# Binding a mixed surface on a CheW-like domain

How do you grip a surface where greasy side chains sit right beside charged ones? A binder has to cover the hydrocarbon, yet every polar group it takes away from water needs a new partner. That is our problem on this CheW-like domain-containing protein from Cyanobacteriota.

Here is the target: MFAPPAAPAERVLLMSSGELHLALPIGLVREVLVSAPVSRQGNSSTIAYQEMGEIKTVPVVLGRRPCPDTFTGTLVLMRAESLVGGLLAIACTGLPRLAGVTEKEWEAGSPLPPPWAGGEKSYRQGDRCYTFCAGIQPRA

And here is our starting minibinder, 66 residues long: MKYKFEAEDDDLLKNVTITPYENYDGELRAVVENKDGEIIGILKIILVYEDEDGARFRLVRPKVLQ

In silico complex, binder last:
Amino acid sequence: MFAPPAAPAERVLLMSSGELHLALPIGLVREVLVSAPVSRQGNSSTIAYQEMGEIKTVPVVLGRRPCPDTFTGTLVLMRAESLVGGLLAIACTGLPRLAGVTEKEWEAGSPLPPPWAGGEKSYRQGDRCYTFCAGIQPRA
Amino acid sequence: MKYKFEAEDDDLLKNVTITPYENYDGELRAVVENKDGEIIGILKIILVYEDEDGARFRLVRPKVLQ
């Protein structure tokens, strides 16, 4: 016997990256990587990511800054259409969590700082508020 | 009803919660959560077999470069 499904919830990945606390719609999430080595050259931080037989160089940020090459931990790989390679890795402080957020649970949010898109709504879990992130702002 | 998920390592599926989803590129994935609700990985979902009686899917760990 199946109970009817609960009201549709928007599935999001909840994560912290430095000072940013983001709720990413799960559809943006390509992968969660553990212990991928971060390379840094100047102001550019990247990882090598193999997908479909190709090796892609993917930029990596911690919060709003290039991720240090000393970072160890979880990276969330997301779709970022406005970037040349179409992908961005976000260094995660701790581990991300999955949440289903119903329309009633979304609260008013605040705009995310550039380059992040979104911010119209937020989700409170415990004492932390996660801002909905729609991805990376387009550049024309 | 014959919807079955297989993993490359059956021990991978123990003590975790598997949540399938489709990403914006149309790819089938599964979120893996530990008992504390933390995401410890994402797996690919590959259709192995399908007929009128059901479907069987394989959960595959994506390859990670060093």
């Amino acid at each position: 016997m199946f109970a009817p499904p609960a009201a549709p919830a928007e599935r999001v990945l909840l994560m912290s990256s430095g000072e940013l606390h983001l709720a990413l719609p799960i559809g943006l999430v390509r992968e969660v990587l553990v212990s991928a080595p971060v390379s840094r050259q100047g102001n550019s931080s990247t990882i090598a990511y193999q997908e479909m037989g190709e090796i892609k160089t993917v930029p990596v940020v911690l919060g709003r800054r290039p991720c240090p090459d000393t970072f160890t931990g979880t990276l969330v790989l997301m779709r970022a259409e406005s970037l040349v390679g179409g992908l961005l890795a976000i260094a995660c402080t701790g581990l991300p969590r999955l949440a289903g957020v119903t329309e009633k649970e979304w609260e008013a949010g605040s705009p995310l700082p550039p380059p992040w898109a979104g911010g119209e709504k937020s989700y409170r879990q415990g004492d932390r508020c996660y801002t909905f992130c729609a991805g990376i702002q387009p550049r024309a | 009803m014959k919807y079955k998920f297989e993993a490359e390592d059956d021990d991978l599926l123990k003590n975790v919660t598997i949540t399938p989803y489709e990403n914006y590129d149309g790819e089938l994935r599964a979120v893996v959560e530990n008992k504390d609700g933390e995401i410890i990985g994402i797996l690919k979902i590959i259709l192995v077999y399908e007929d009128e009686d059901g479907a069987r899917f394989r959960l595959v760990r994506p390859k990670v470069l060093q």

Every structure and binding effect we discuss may be plausible, but each is a prediction, with no measurement behind it. Substitutions are always in the binder, and each mutant is compared with the parent, meaning the best design so far.

## 1. Positions 39 and 42

We begin with isoleucine 39 to valine and isoleucine 42 to valine, a pair predicted to be neutral. Loop residue 39 lets go of target Val32 but keeps Leu13, Pro96, Arg97 and Leu98. Strand residue 42 still rests on target Glu31 and Val32. Valine retains isoleucine's branched shape, which seems enough here. The parent stays.

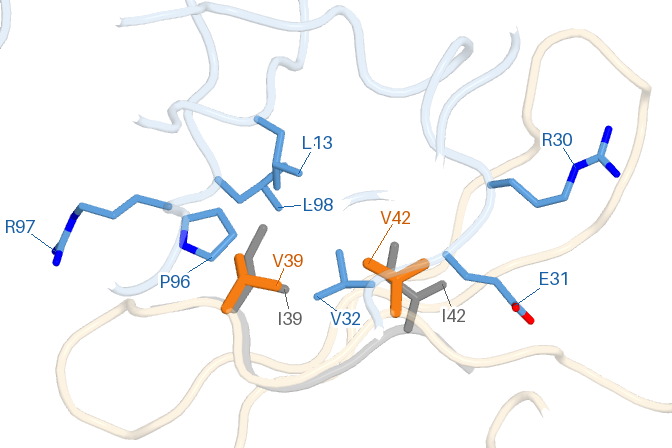
Isoleucines 39 and 42 to valine near target Val32 and Leu98, with old side chains gray, new ones orange and target residues blue. The close-ups each come from a single predicted structure, whose polar contacts are dashed; the text follows the consensus of the predictions, so the two can differ.

## 2. Positions 39, 42 and 43

Now take the same two valine substitutions and add leucine 43 to arginine. This mutant ranks better and becomes the parent. Since the valines alone changed little, the arginine appears to make the difference, although it only grazes target Glu31, where leucine had no steady contact.

Its effect may be indirect. Binder Val42 now makes a backbone hydrogen bond with target Val32, and binder Arg29 gains a salt bridge to target Glu51.

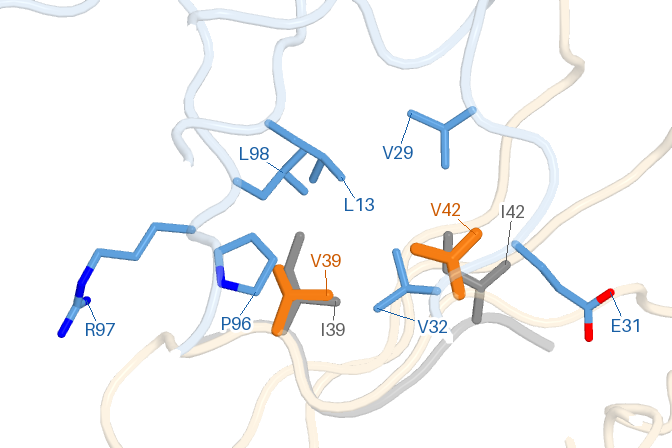
Isoleucines 39 and 42 to valine, with target Val29, Glu31, Val32 and Pro96.

## 3. Positions 27 and 29

With glutamate 27 to glutamine and arginine 29 to glutamate, the modelled interaction gets weaker. In the parent, these strand residues complement the target's charges: Glu27 pairs with target Arg30, and Arg29 with target Glu51. Both salt bridges disappear, as does the hydrogen bond from Arg29 to the target backbone. Those losses probably outweigh the relief of nearby like-charge repulsions.

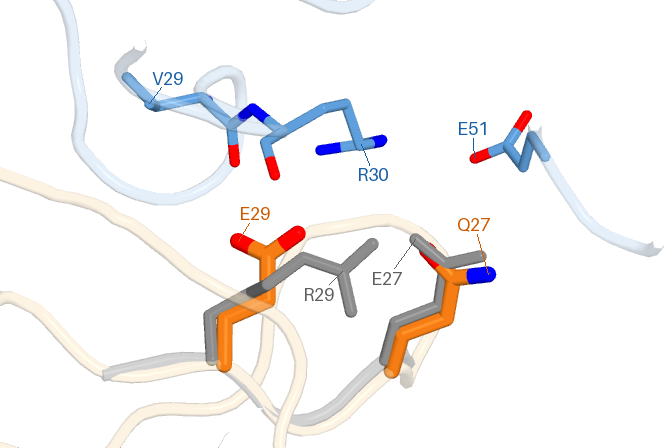
Arginine 29 to glutamate and glutamate 27 to glutamine, beside target Arg30 and Glu51.

## 4. Positions 24, 31 and 63

Next come tyrosine 24 to phenylalanine, valine 31 to isoleucine and lysine 63 to arginine. Together they are predicted to be neutral, so none is kept. Ile31 reaches target Ile26 and Arg63 leans on target Gln50, but Phe24 loses touch with target Arg79, and binder Arg29 loses its salt bridge. Gains and losses may simply cancel.

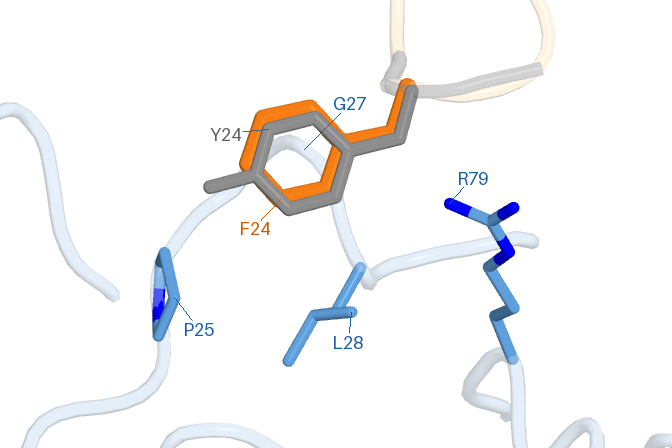
Tyrosine 24 to phenylalanine, near target Gly27, Leu28 and Arg79.

## 5. Position 24

What about tyrosine 24 to aspartate? It ranks about the same, and we keep the parent. Removing the ring costs this loop its contacts with target Leu28 and Arg79, while the backbone hydrogen bond to target Gly27 survives. Evidently the ring is dispensable in this background.

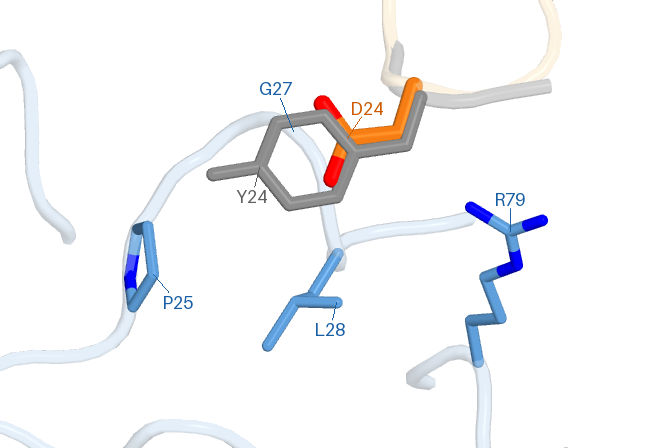
Tyrosine 24 to aspartate, near target Gly27, Leu28 and Arg79.

## 6. Position 64

Valine 64 to leucine is expected to reduce affinity. Valine touches target Leu33 and Ala36, whereas leucine keeps only Leu33. Notice the neighbours: binder Lys63 and Leu65 lose their backbone hydrogen bonds to target Gln50 and Ala48. The longer side chain probably pushes the binder's tail out of alignment with that target strand.

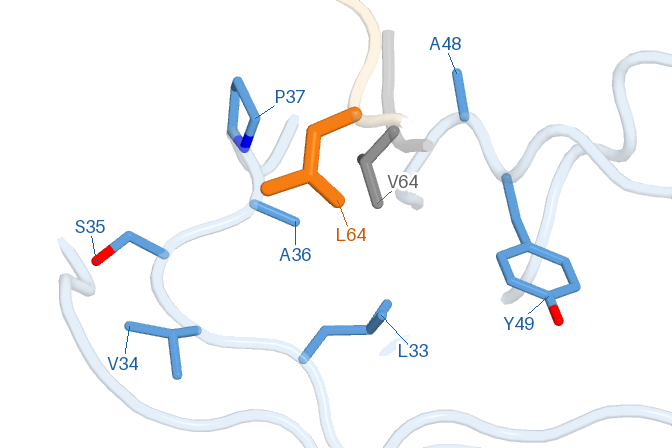
Valine 64 to leucine, with target Leu33, Ala36 and Ala48.

## 7. Positions 21 and 23

Combining tyrosine 21 to tryptophan with asparagine 23 to histidine is predicted to be strongly deleterious. Tryptophan still covers target Ile26 but, lacking the hydroxyl, drops tyrosine's hydrogen bond to the backbone of target Val29. Histidine bonds to the backbone of target Gly27, which asparagine only rested against, while binder Tyr24 loses its own bond there. Either substitution could be responsible.

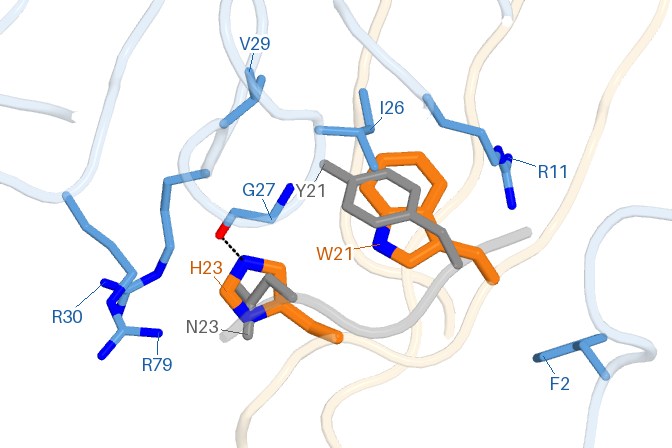
Tyrosine 21 to tryptophan and asparagine 23 to histidine, near target Ile26, Gly27 and Val29.

## 8. Position 63

Lysine 63 to arginine, this time alone, is predicted to strengthen binding, and we carry it forward. The charge and the backbone bond to target Gln50 are unchanged, but arginine also lies against that glutamine, perhaps helped by its broad, flat end. In mutant 4, the accompanying substitutions apparently masked this benefit.

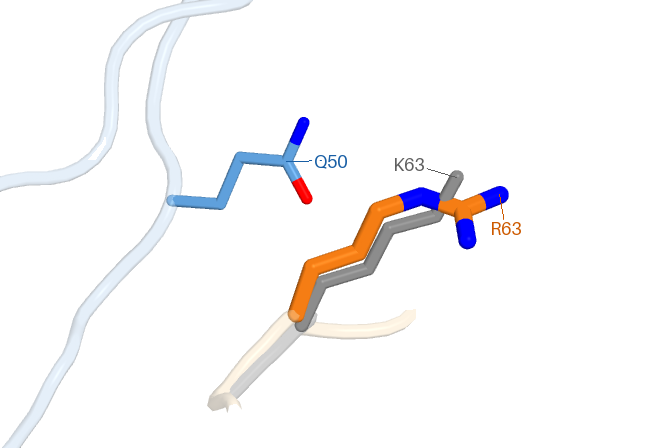
Lysine 63 to arginine, beside target Gln50.

## 9. Positions 21 and 25

Here we pair tyrosine 21 to tryptophan with aspartate 25 to glutamate, and the mutant ranks worse. The bigger ring reaches target Pro5 and Arg11, but again forfeits the bond to target Val29. Glu25 keeps aspartate's salt bridge to target Arg30 and loses the one to Arg79. Both tryptophan mutants point toward the value of tyrosine's hydroxyl, though neither isolates it.

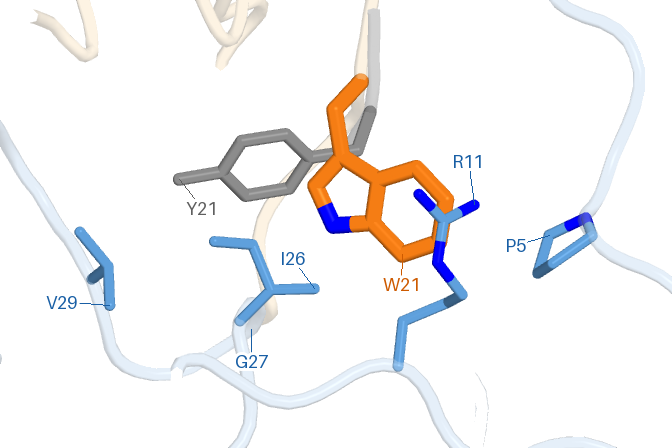
Tyrosine 21 to tryptophan, among target Pro5, Arg11, Ile26 and Val29.

## 10. Positions 20 and 31

Proline 20 to glutamate with valine 31 to phenylalanine is expected to reduce affinity sharply. Glu20 forms a backbone bond to target Arg11, which proline hardly touched. Phe31 adds target Ile26 and Val29 to valine's contact with Leu98. However, binder residues 23 and 24 lose packing against target Gly27. The ring may act as a wedge, or removing proline may loosen the strand.

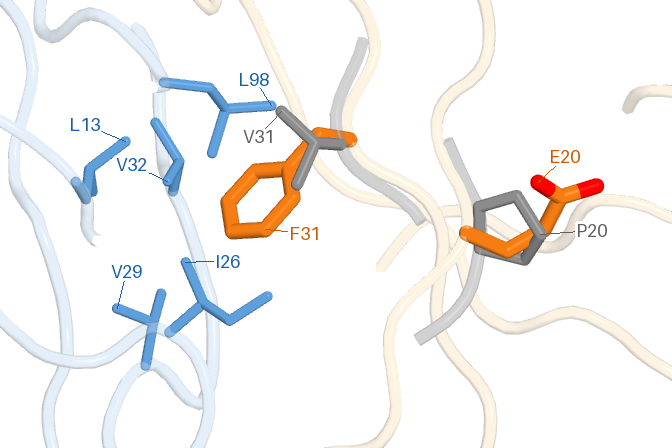
Valine 31 to phenylalanine and proline 20 to glutamate, with target Ile26, Val29 and Leu98.

## 11. Positions 24, 41 and 55

Tyrosine 24 to glutamate, glycine 41 to alanine and alanine 55 to valine are together predicted to weaken binding. Residue 24 keeps its contacts, residue 41 still just brushes target Val32, and residue 55 has no steady partner. Binder Glu27 packs less against target Arg30, but the contacts offer no clear explanation.

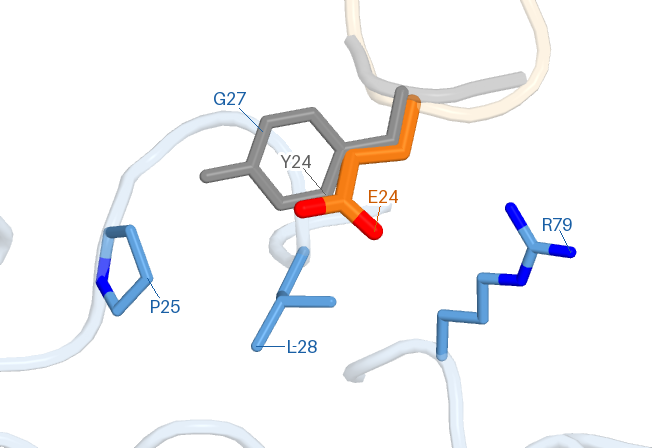
Tyrosine 24 to glutamate, near target Gly27 and Leu28.

## 12. Positions 20, 42 and 64

Now we change proline 20 to glutamine, valine 42 to arginine and valine 64 to tryptophan. The mutant ranks far worse, and no reliable bound arrangement emerges, so we cannot read its contacts. In the parent, Val42 sits against target Val29, Glu31 and Val32, and Val64 against Leu33 and Ala36. Crowding at either place is a reasonable guess.

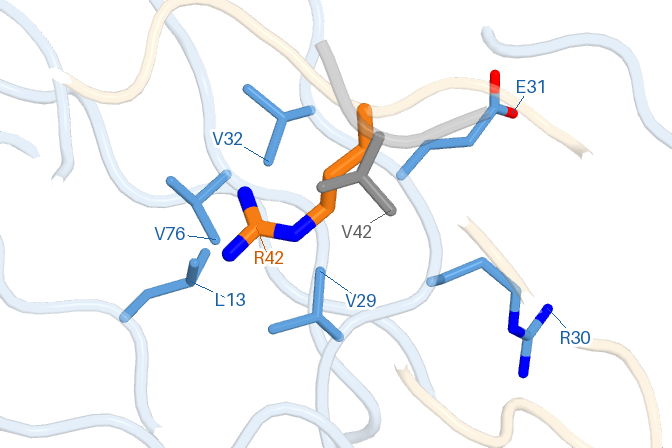
Valine 42 to arginine, with the mutant laid onto the parent's pose near target Val29, Glu31 and Val32.

## 13. Position 23

Asparagine 23 to phenylalanine is predicted to be deleterious. Asparagine touches just target Gly27, while the ring spreads from Gly27 through Arg30 and onto Arg79. Meanwhile binder Tyr24 loses packing on target Gly27 and Leu28, and binder Asp25 loses its salt bridge to target Arg30. The ring seems to win its contacts at its neighbours' expense.

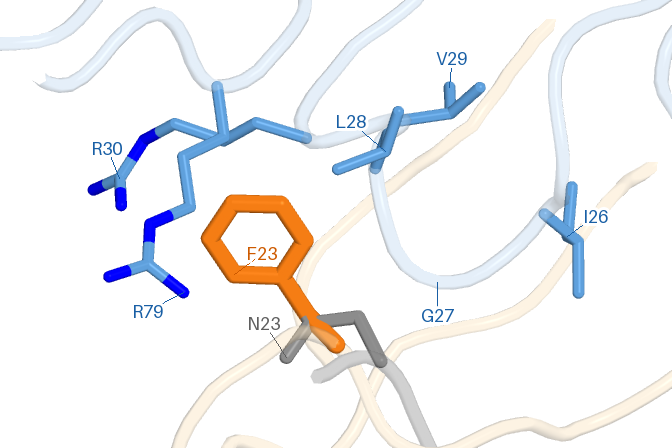
Asparagine 23 to phenylalanine, with target Gly27, Leu28, Arg30 and Arg79.

## 14. Positions 25, 42 and 64

With aspartate 25 to tryptophan, valine 42 to aspartate and valine 64 to tyrosine, the modelled interaction gets much weaker. Trp25 cannot replace the salt bridges to target Arg30 and Arg79. Asp42 brings negative charge beside target Glu31, and Tyr64 leaves target Ala36 for Val34 and Ser35. Binder Tyr21 and Tyr24 also lose their bonds to the target backbone, so the disturbance is too widespread to pin on one substitution.

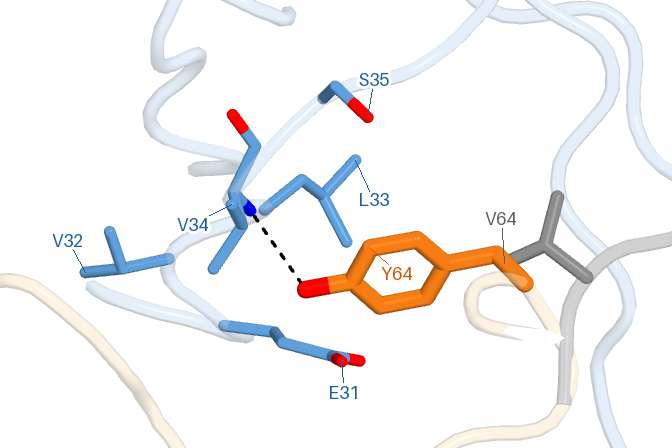
Valine 64 to tyrosine near target Leu33, Val34 and Ser35, with the parent laid onto the mutant's pose.

## 15. Positions 41 and 62

Glycine 41 to alanine with proline 62 to serine is expected to enhance affinity, and this becomes the parent. Residue 41 remains only lightly in touch with target Val32. Proline rested on target Leu33; serine instead hydrogen bonds to target Glu31 and meets Tyr49 and Glu51.

Binder Arg29 also gains a salt bridge to target Glu31, although Asp25 loses its bridge to target Arg30 and Arg63 its packing on target Gln50. A small hydroxyl suits this acidic patch, but we cannot separate serine's contribution from alanine's.

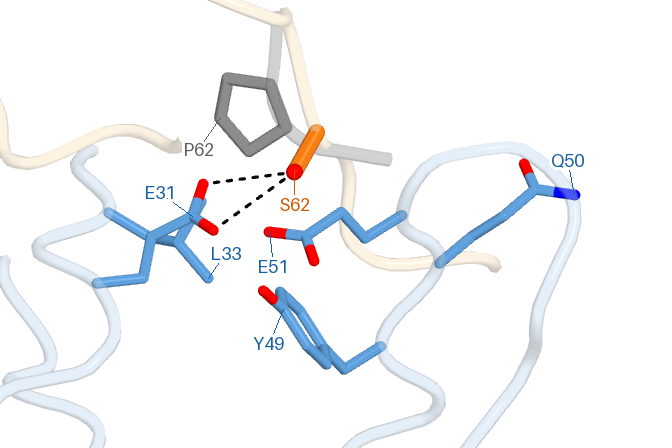
Proline 62 to serine, among target Glu31, Leu33, Tyr49 and Glu51.

## 16. Position 24

Tyrosine 24 to glycine ranks worse. The backbone bond to target Gly27 remains, but packing on target Gly27, Leu28 and Arg79 goes, and binder Glu27 loses its salt bridge to target Arg30. Because aspartate was tolerated in an earlier parent, the trouble may be glycine's flexibility more than the missing ring.

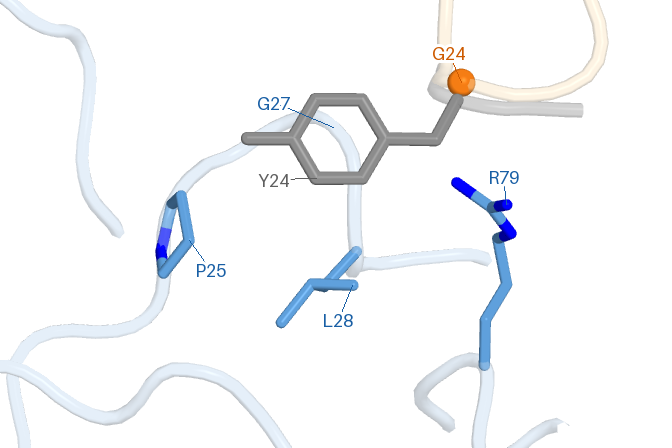
Tyrosine 24 to glycine, near target Gly27, Leu28 and Arg79.

## What this target asks of a binder

Our best design is mutant 15: MKYKFEAEDDDLLKNVTITPYENYDGELRAVVENKDGEVIAVRKIILVYEDEDGARFRLVRSRVLQ

It carries Val39, Ala41, Val42, Arg43, Ser62 and Arg63, ranks far better than the start, and has a confidently predicted interface.

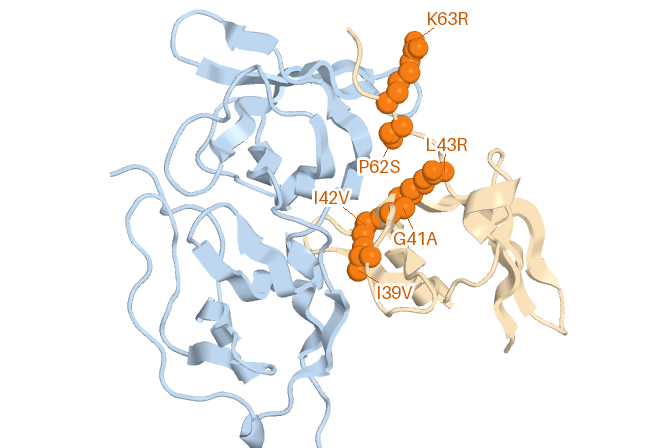
The final complex, with the target pale blue, the binder pale orange and side chains that differ from the start as orange spheres.

The predictions favor a binder that pairs with the target's backbone: binder residue 24 with Gly27, 39 with Pro96, 42 with Val32, 63 with Gln50 and 65 with Ala48. They favor compact, branched hydrophobic side chains at binder positions 31, 39, 42 and 64, and tyrosine at 21, covering target Ile26 while bonding to Val29.

For the target's charges, they favor acids at binder positions 25 and 27, facing Arg79 and Arg30, and arginine at 29, facing Glu31 and Glu51. Arginine is also preferred at 43 and 63, as is serine at 62 together with alanine at 41.

They disfavor glycine at 24, phenylalanine at 23 and even leucine at 64, and, less certainly, larger rings at 21 and 31 or a charge at 42. On this surface, be wary of any extra contact that costs an existing hydrogen bond or salt bridge.